Designing a minibinder for an Arthrobacter STAS/SEC14 domain protein

The target is a STAS/SEC14 domain-containing protein from Arthrobacter, or possibly one domain of it.

Target sequence: MEDFVLERVAATIEIRWRPGVVIGPAELDVLANTLTHVPGWTAVPILIHLGLIRHITLPARTALLQYRHLGPIGLVGNDPVDRVIAAFITQSRSRTRYFEDVTDAQAWLASVGDPAPAPVPEQRPVPVR

Starting binder, a helical minibinder of 64 residues: NEEDDELIKIVLMKAFELIDLINEYEEEAEEGGEGAEEILSILKKILEILVKILRILIERKEQQ

Here is the predicted structure of the unmutated complex.
Amino acid sequence: MEDFVLERVAATIEIRWRPGVVIGPAELDVLANTLTHVPGWTAVPILIHLGLIRHITLPARTALLQYRHLGPIGLVGNDPVDRVIAAFITQSRSRTRYFEDVTDAQAWLASVGDPAPAPVPEQRPVPVR
Amino acid sequence: NEEDDELIKIVLMKAFELIDLINEYEEEAEEGGEGAEEILSILKKILEILVKILRILIERKEQQ
Repeated sequence: MEDFVLERVAATIEIRWRPGVVIGPAELDVLANTLTHVPGWTAVPILIHLGLIRHITLPARTALLQYRHLGPIGLVGNDPVDRVIAAFITQSRSRTRYFEDVTDAQAWLASVGDPAPAPVPEQRPVPVR
Repeated sequence: NEEDDELIKIVLMKAFELIDLINEYEEEAEEGGEGAEEILSILKKILEILVKILRILIERKEQQ
């Protein structure tokens, strides 16, 4: 039972929620547990696609305000609910920015999400010949 | 400024309450409830207004 898909695209983690999801504390816990398995997860650039979220409960919103992500967070959406969610998240302790174009969000994340160029793992396997 | 921060928090709280109410009326409209569609239209217009207010307040805060 997955409420989201988490995918690494280059140095960015992209998150897409299940259509019509209501995000409560349990949904945030599952996301957090999944994210902690990504190397450098506390500072990784994140892109969140808002367009499929139906609502975020008060307890989940409270938890989001307490978390400070060390890397940048991009938010992509296009309707009034998305704009409310984005406006809320930009009041958090995390560096966030809202976009209505995915390409613009990805470009922003690439430009500001690399404070000491990329904690890209140097240990990516290299084929041995 | 702190007055803008407090206004943003209040408007956000009301906007989330409105989203909850819109979701309730959307369920009523899908089940054929009469009048729910008219109320839903009004609530969505109010949400659009709150979004515009949020944008103005946030832009003021960022352009200090």

The target's site centres on a hydrophobic helical patch of P80, V81, V84, I85, A87 and F88. Helical residues R61, R83 and Q91 and loop residues R54, H55 and I56 complete it. All structures and binding outcomes here are computed, and none has been checked by experiment.

1. What does L47S do to a second-helix leucine that rests on target P80? The modelled interface deteriorates sharply, and the mutant has no reliable pose. Small, polar serine probably cannot replace leucine's hydrophobic contact with the proline ring. The starting design remains the running best.

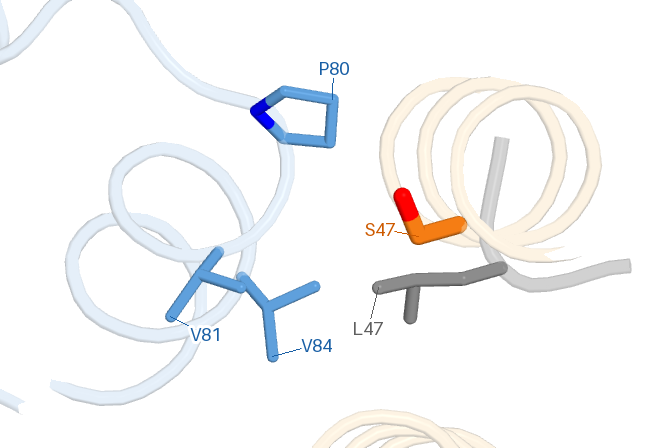
L47S near target P80, V81 and V84, with the old side chain gray, the new one orange and target residues blue. Here and below, any dashes link polar atoms that lie close in one sampled model; only those that persist from model to model count as bonds in the text.

2. How does F16Q fare, given that this first-helix phenylalanine nestles against target R61, V84, I85 and F88? The mutant is predicted to bind far worse and cannot be placed with confidence. Glutamine's polar amide likely suits this mostly hydrophobic surface much less than an aromatic ring does.

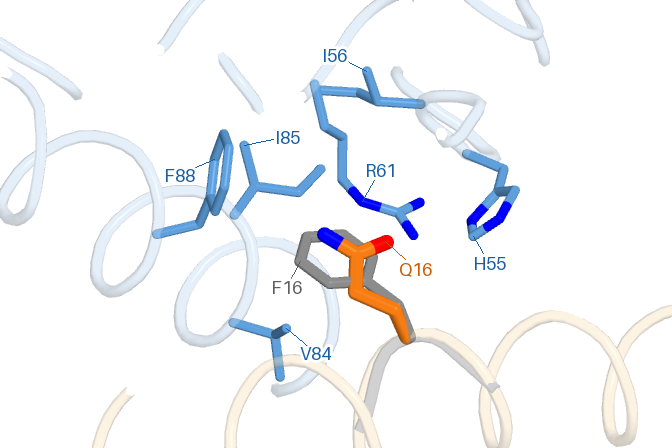
F16Q, laid onto the earlier pose, with target R61, V84, I85 and F88.

3. What follows from L54Y, where the binder's leucine only grazes target A87? The modelled interface deteriorates greatly. Tyrosine settles against A87 and binder L47 gains target V81 and V84, but binder I8 leaves target Q91 and binder V51 leaves target P80. The larger ring may shift the binder into a poorer overall fit.

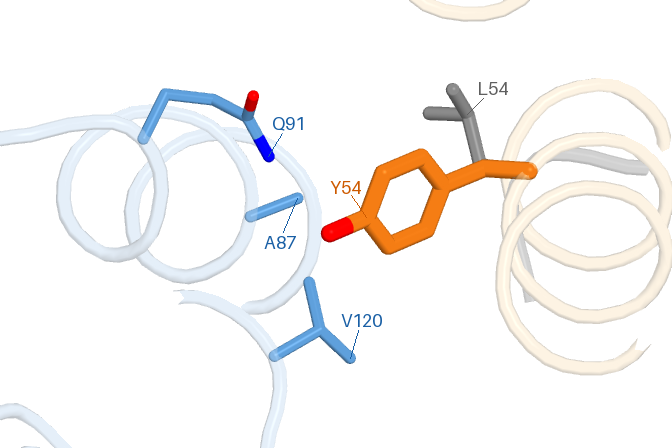
L54Y with target A87 and Q91, the old binder laid onto the new pose.

4. What happens with F16A/E27Y, which replaces the ring lying on the hydrophobic patch and a glutamate salt-bridged to target R54? Predicted binding is far worse, and no dependable pose emerges. Alanine offers little packing surface and tyrosine cannot form the salt bridge, so either edit could contribute.

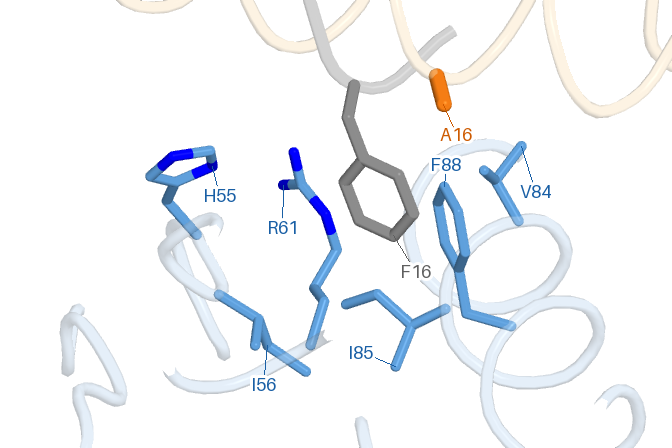
F16A with target R61, V84, I85 and F88.

5. How about F16D/N23D, changing that same ring and an asparagine that meets target R54 through packing and a backbone hydrogen bond? The modelled interface deteriorates severely, leaving the binder's position uncertain. Burying a carboxylate in the hydrophobic patch is a plausible cost, though the two edits cannot be judged separately.

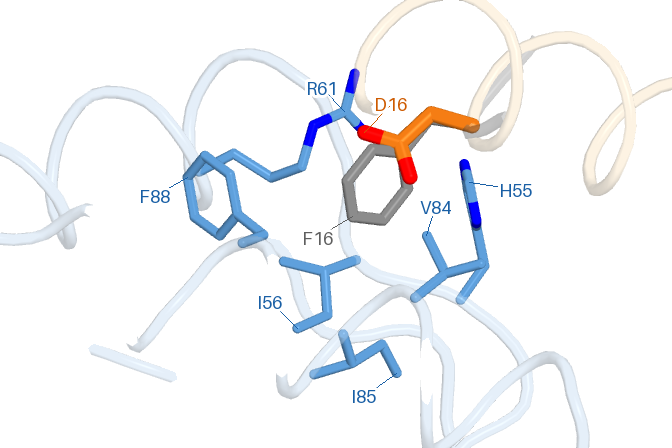
F16D, laid onto the earlier pose, with target R61, V84, I85 and F88.

6. What comes of I19Y, at an isoleucine seated against target H55, V81 and V84? This mutant is predicted to bind far worse, with no trustworthy arrangement of the pair. A space that fits isoleucine may be too tight for tyrosine's long ring and hydroxyl.

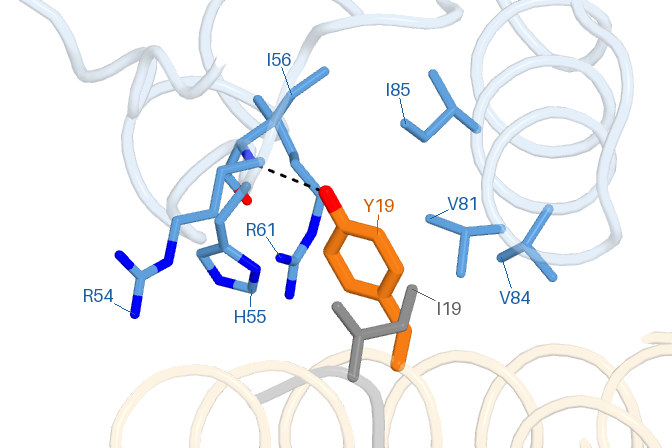
I19Y with target H55, V81 and V84.

7. What is the effect of N23Y/L54K, at the asparagine on target R54 and the leucine skimming target A87? The modelled interface deteriorates drastically, and the pose is too uncertain to read contacts from. Tyrosine might crowd the target loop, or lysine might bring charge too near the hydrophobic patch.

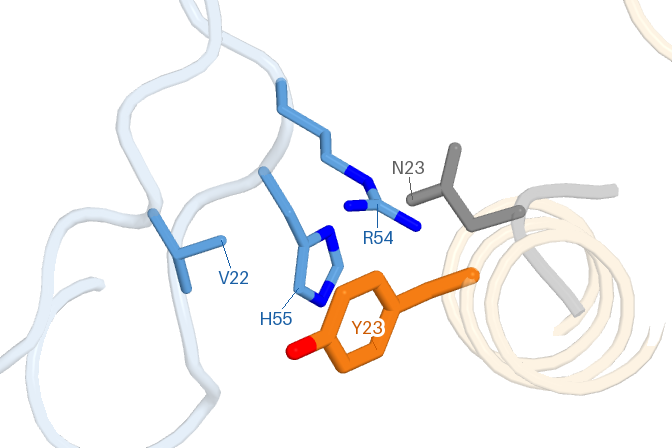
N23Y with target V22, R54 and H55.

8. How does F16I do, putting a branched hydrophobe where the ring meets target R61, V84, I85 and F88? It is predicted to bind far worse and finds no convincing pose. Hydrophobicity alone seems insufficient: the reach and flat face of phenylalanine probably matter, which also fits the glutamine result.

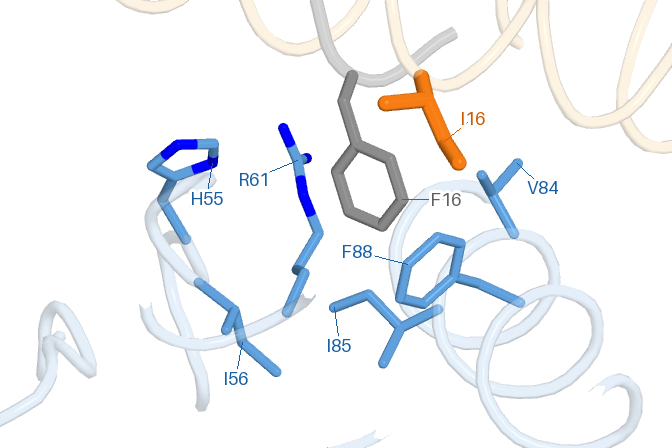
F16I with target R61, V84, I85 and F88.

9. What does E26Q do at a first-helix glutamate that just brushes target R54? Predicted binding is about the same, so the starting design stays the running best. Glutamine makes no lasting target contact, suggesting a peripheral position. Elsewhere, binder R55 is no longer close to target R83, with no evident net benefit.

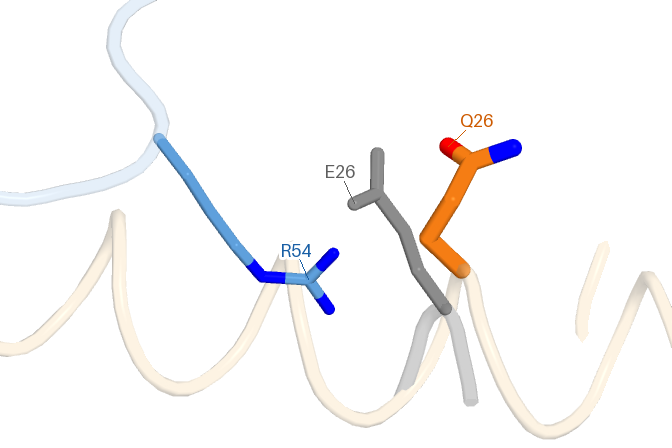
E26Q with target R54.

10. How about R55E, at a second-helix arginine lying close to target R83? The modelled interface improves, and this mutant becomes the running best. The glutamate forms a salt bridge with R83. Turning repulsion between two positive side chains into attraction is the likely reason, and R55E is carried forward.

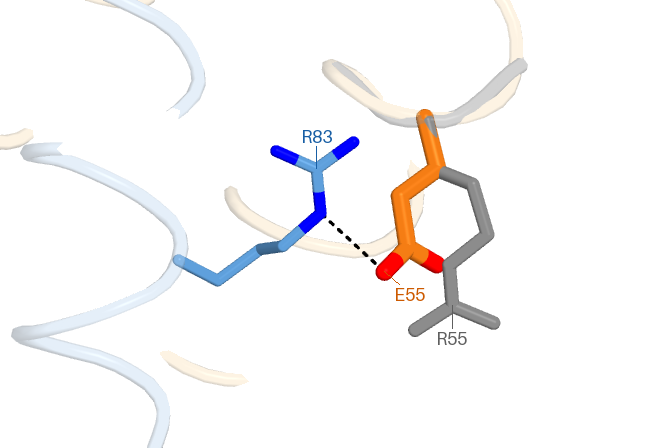
R55E with target R83.

11. What happens with L12F, where a first-helix leucine lies against target A87 and F88? The mutant is predicted to bind worse than the running best. Phenylalanine keeps both partners and adds target Q91, while binder E27, L47 and E48 gain packing. However, binder I8, F16 and I58 lose their contacts with target Q91, I85 and A87 respectively, so the extra bulk may unsettle the surrounding fit.

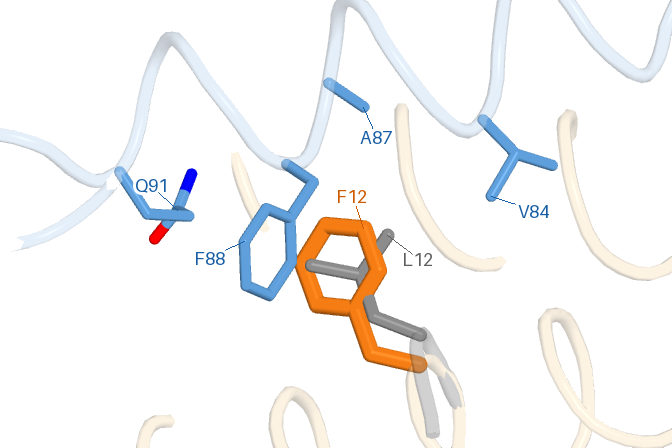
L12F with target V84, A87, F88 and Q91.

12. What does L47Y bring to the leucine's contact with target P80? The modelled interface deteriorates steeply, and the binder has no well-defined placement. Together with L47S, this suggests a need for a medium-sized nonpolar side chain, with serine too small or polar and tyrosine too bulky.

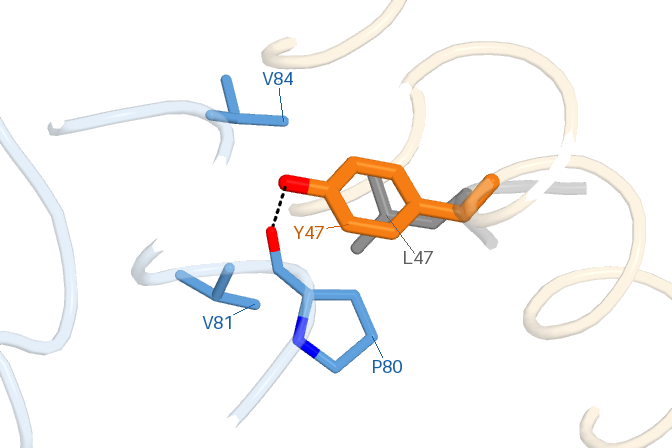
L47Y with target P80, V81 and V84.

13. How does D20H/N23D fare, when the old aspartate and asparagine touch and hydrogen-bond to target H55 and R54 respectively? Predicted binding is worse. Binder H20 hardly reaches H55, while binder D23 stays against R54 and trades its hydrogen bonds for a salt bridge. The new charge pair apparently does not repay the lost bonds, though neither edit is tested alone.

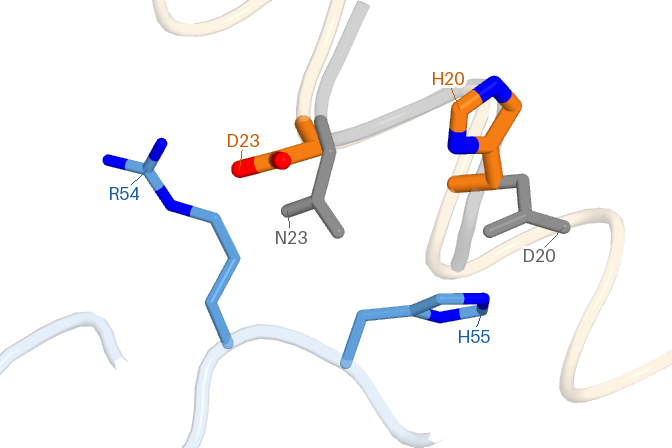
D20H/N23D with target R54 and H55.

14. What results from F16I/E55P, replacing the ring on the hydrophobic patch and the glutamate paired with target R83? The mutant is predicted to bind far worse, without a credible pose. F16I alone already has such an effect on the starting design; proline also removes the negative charge and may distort the second helix.

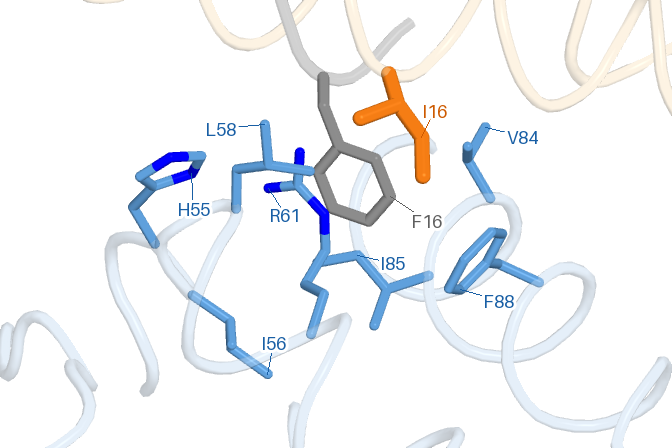
F16I with target L58, R61, V84, I85 and F88.

15. What about I8M/E37R, at an isoleucine touching target Q91 and a second-helix glutamate with no regular target partner? The modelled interface improves, and both edits join R55E in the running best. Binder M8 only skims Q91, and binder R37 has no persistent target contact. Binder L54 now meets target V84, while binder K61 loses its hydrogen bond to Q91. A subtle repositioning is possible, but the contacts neither clearly explain the gain nor single out either edit.

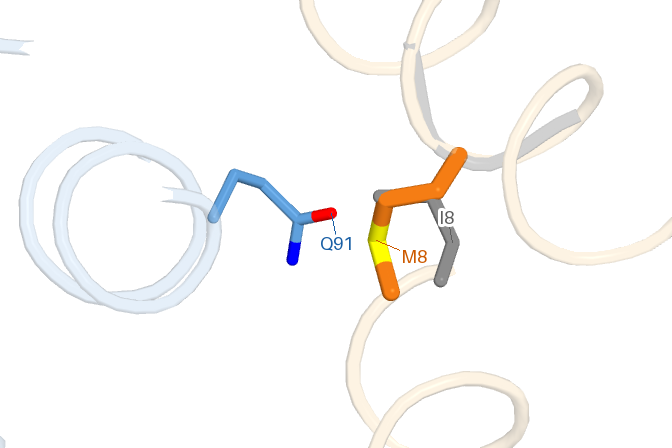
I8M with target Q91.

16. What follows from E48R/E55M, changing one glutamate that grazes target P80 and another that pairs with target R83? This mutant is predicted to bind worse. Binder R48 still only grazes P80, binder M55 leans on R83 without a salt bridge, and binder N23 loses its backbone hydrogen bond to target R54. The missing polar interactions are a plausible cause.

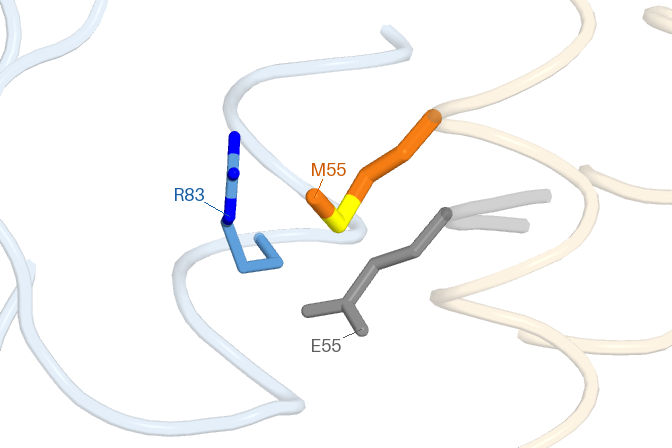
The E55M edit of E48R/E55M with target R83.

17. What does E55M do by itself, at the glutamate salt-bridged to target R83? The modelled interface deteriorates. Methionine scarcely meets R83, and binder N23 again loses its backbone hydrogen bond to target R54, although binder K61 regains its bond to target Q91. E55M is thus enough for a setback without E48R, supporting the inference that the negative charge matters.

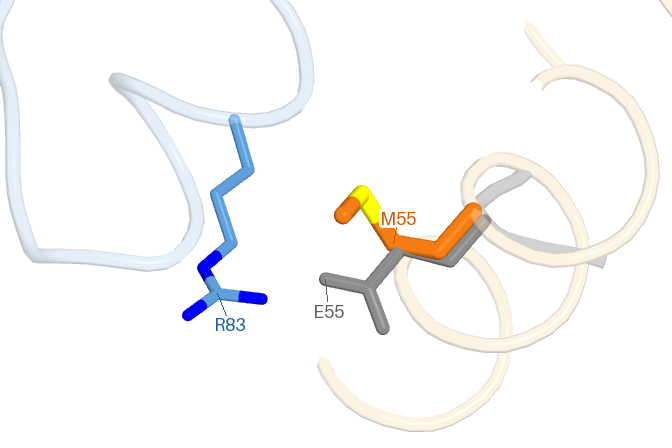
E55M with target R83.

The best design overall carries I8M/E37R/R55E. It is predicted to bind far better than the start, and its interface is modelled with confidence.

Final sequence: NEEDDELMKIVLMKAFELIDLINEYEEEAEEGGEGAREILSILKKILEILVKILEILIERKEQQ

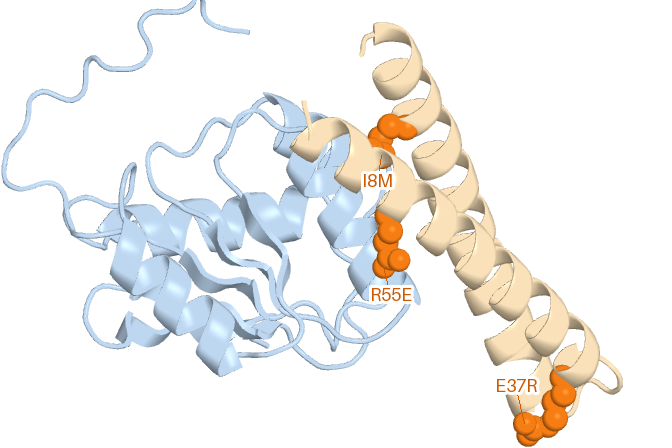
The whole final complex, with the target pale blue, the binder pale orange and the side chains of I8M/E37R/R55E as orange spheres.

What does this target want from a binder? The predictions favor a closely fitted hydrophobic face. On the binder's first helix, aromatic F16 lies against target H55, R61, V84, I85 and F88, flanked by aliphatic L12 and I19 and small A15. On the second, aliphatic L47, V51, L54 and I58 cover target P80, R83, V84 and A87.

Around that face, the predictions favor matched polar partners: binder D20 hydrogen-bonded to target H55, binder N23 and E27 engaging target R54, and a negative side chain at binder position 55 opposite target R83. M8 and R37 are favored as a pair, for unclear reasons. The predictions argue against giving up the binder's ring at 16, putting bulky aromatics at 12, 19, 47 or 54, shrinking 47 to serine, disturbing the hydrogen bonds at 20 and 23 together, or facing target R83 with a neutral or positive residue at 55.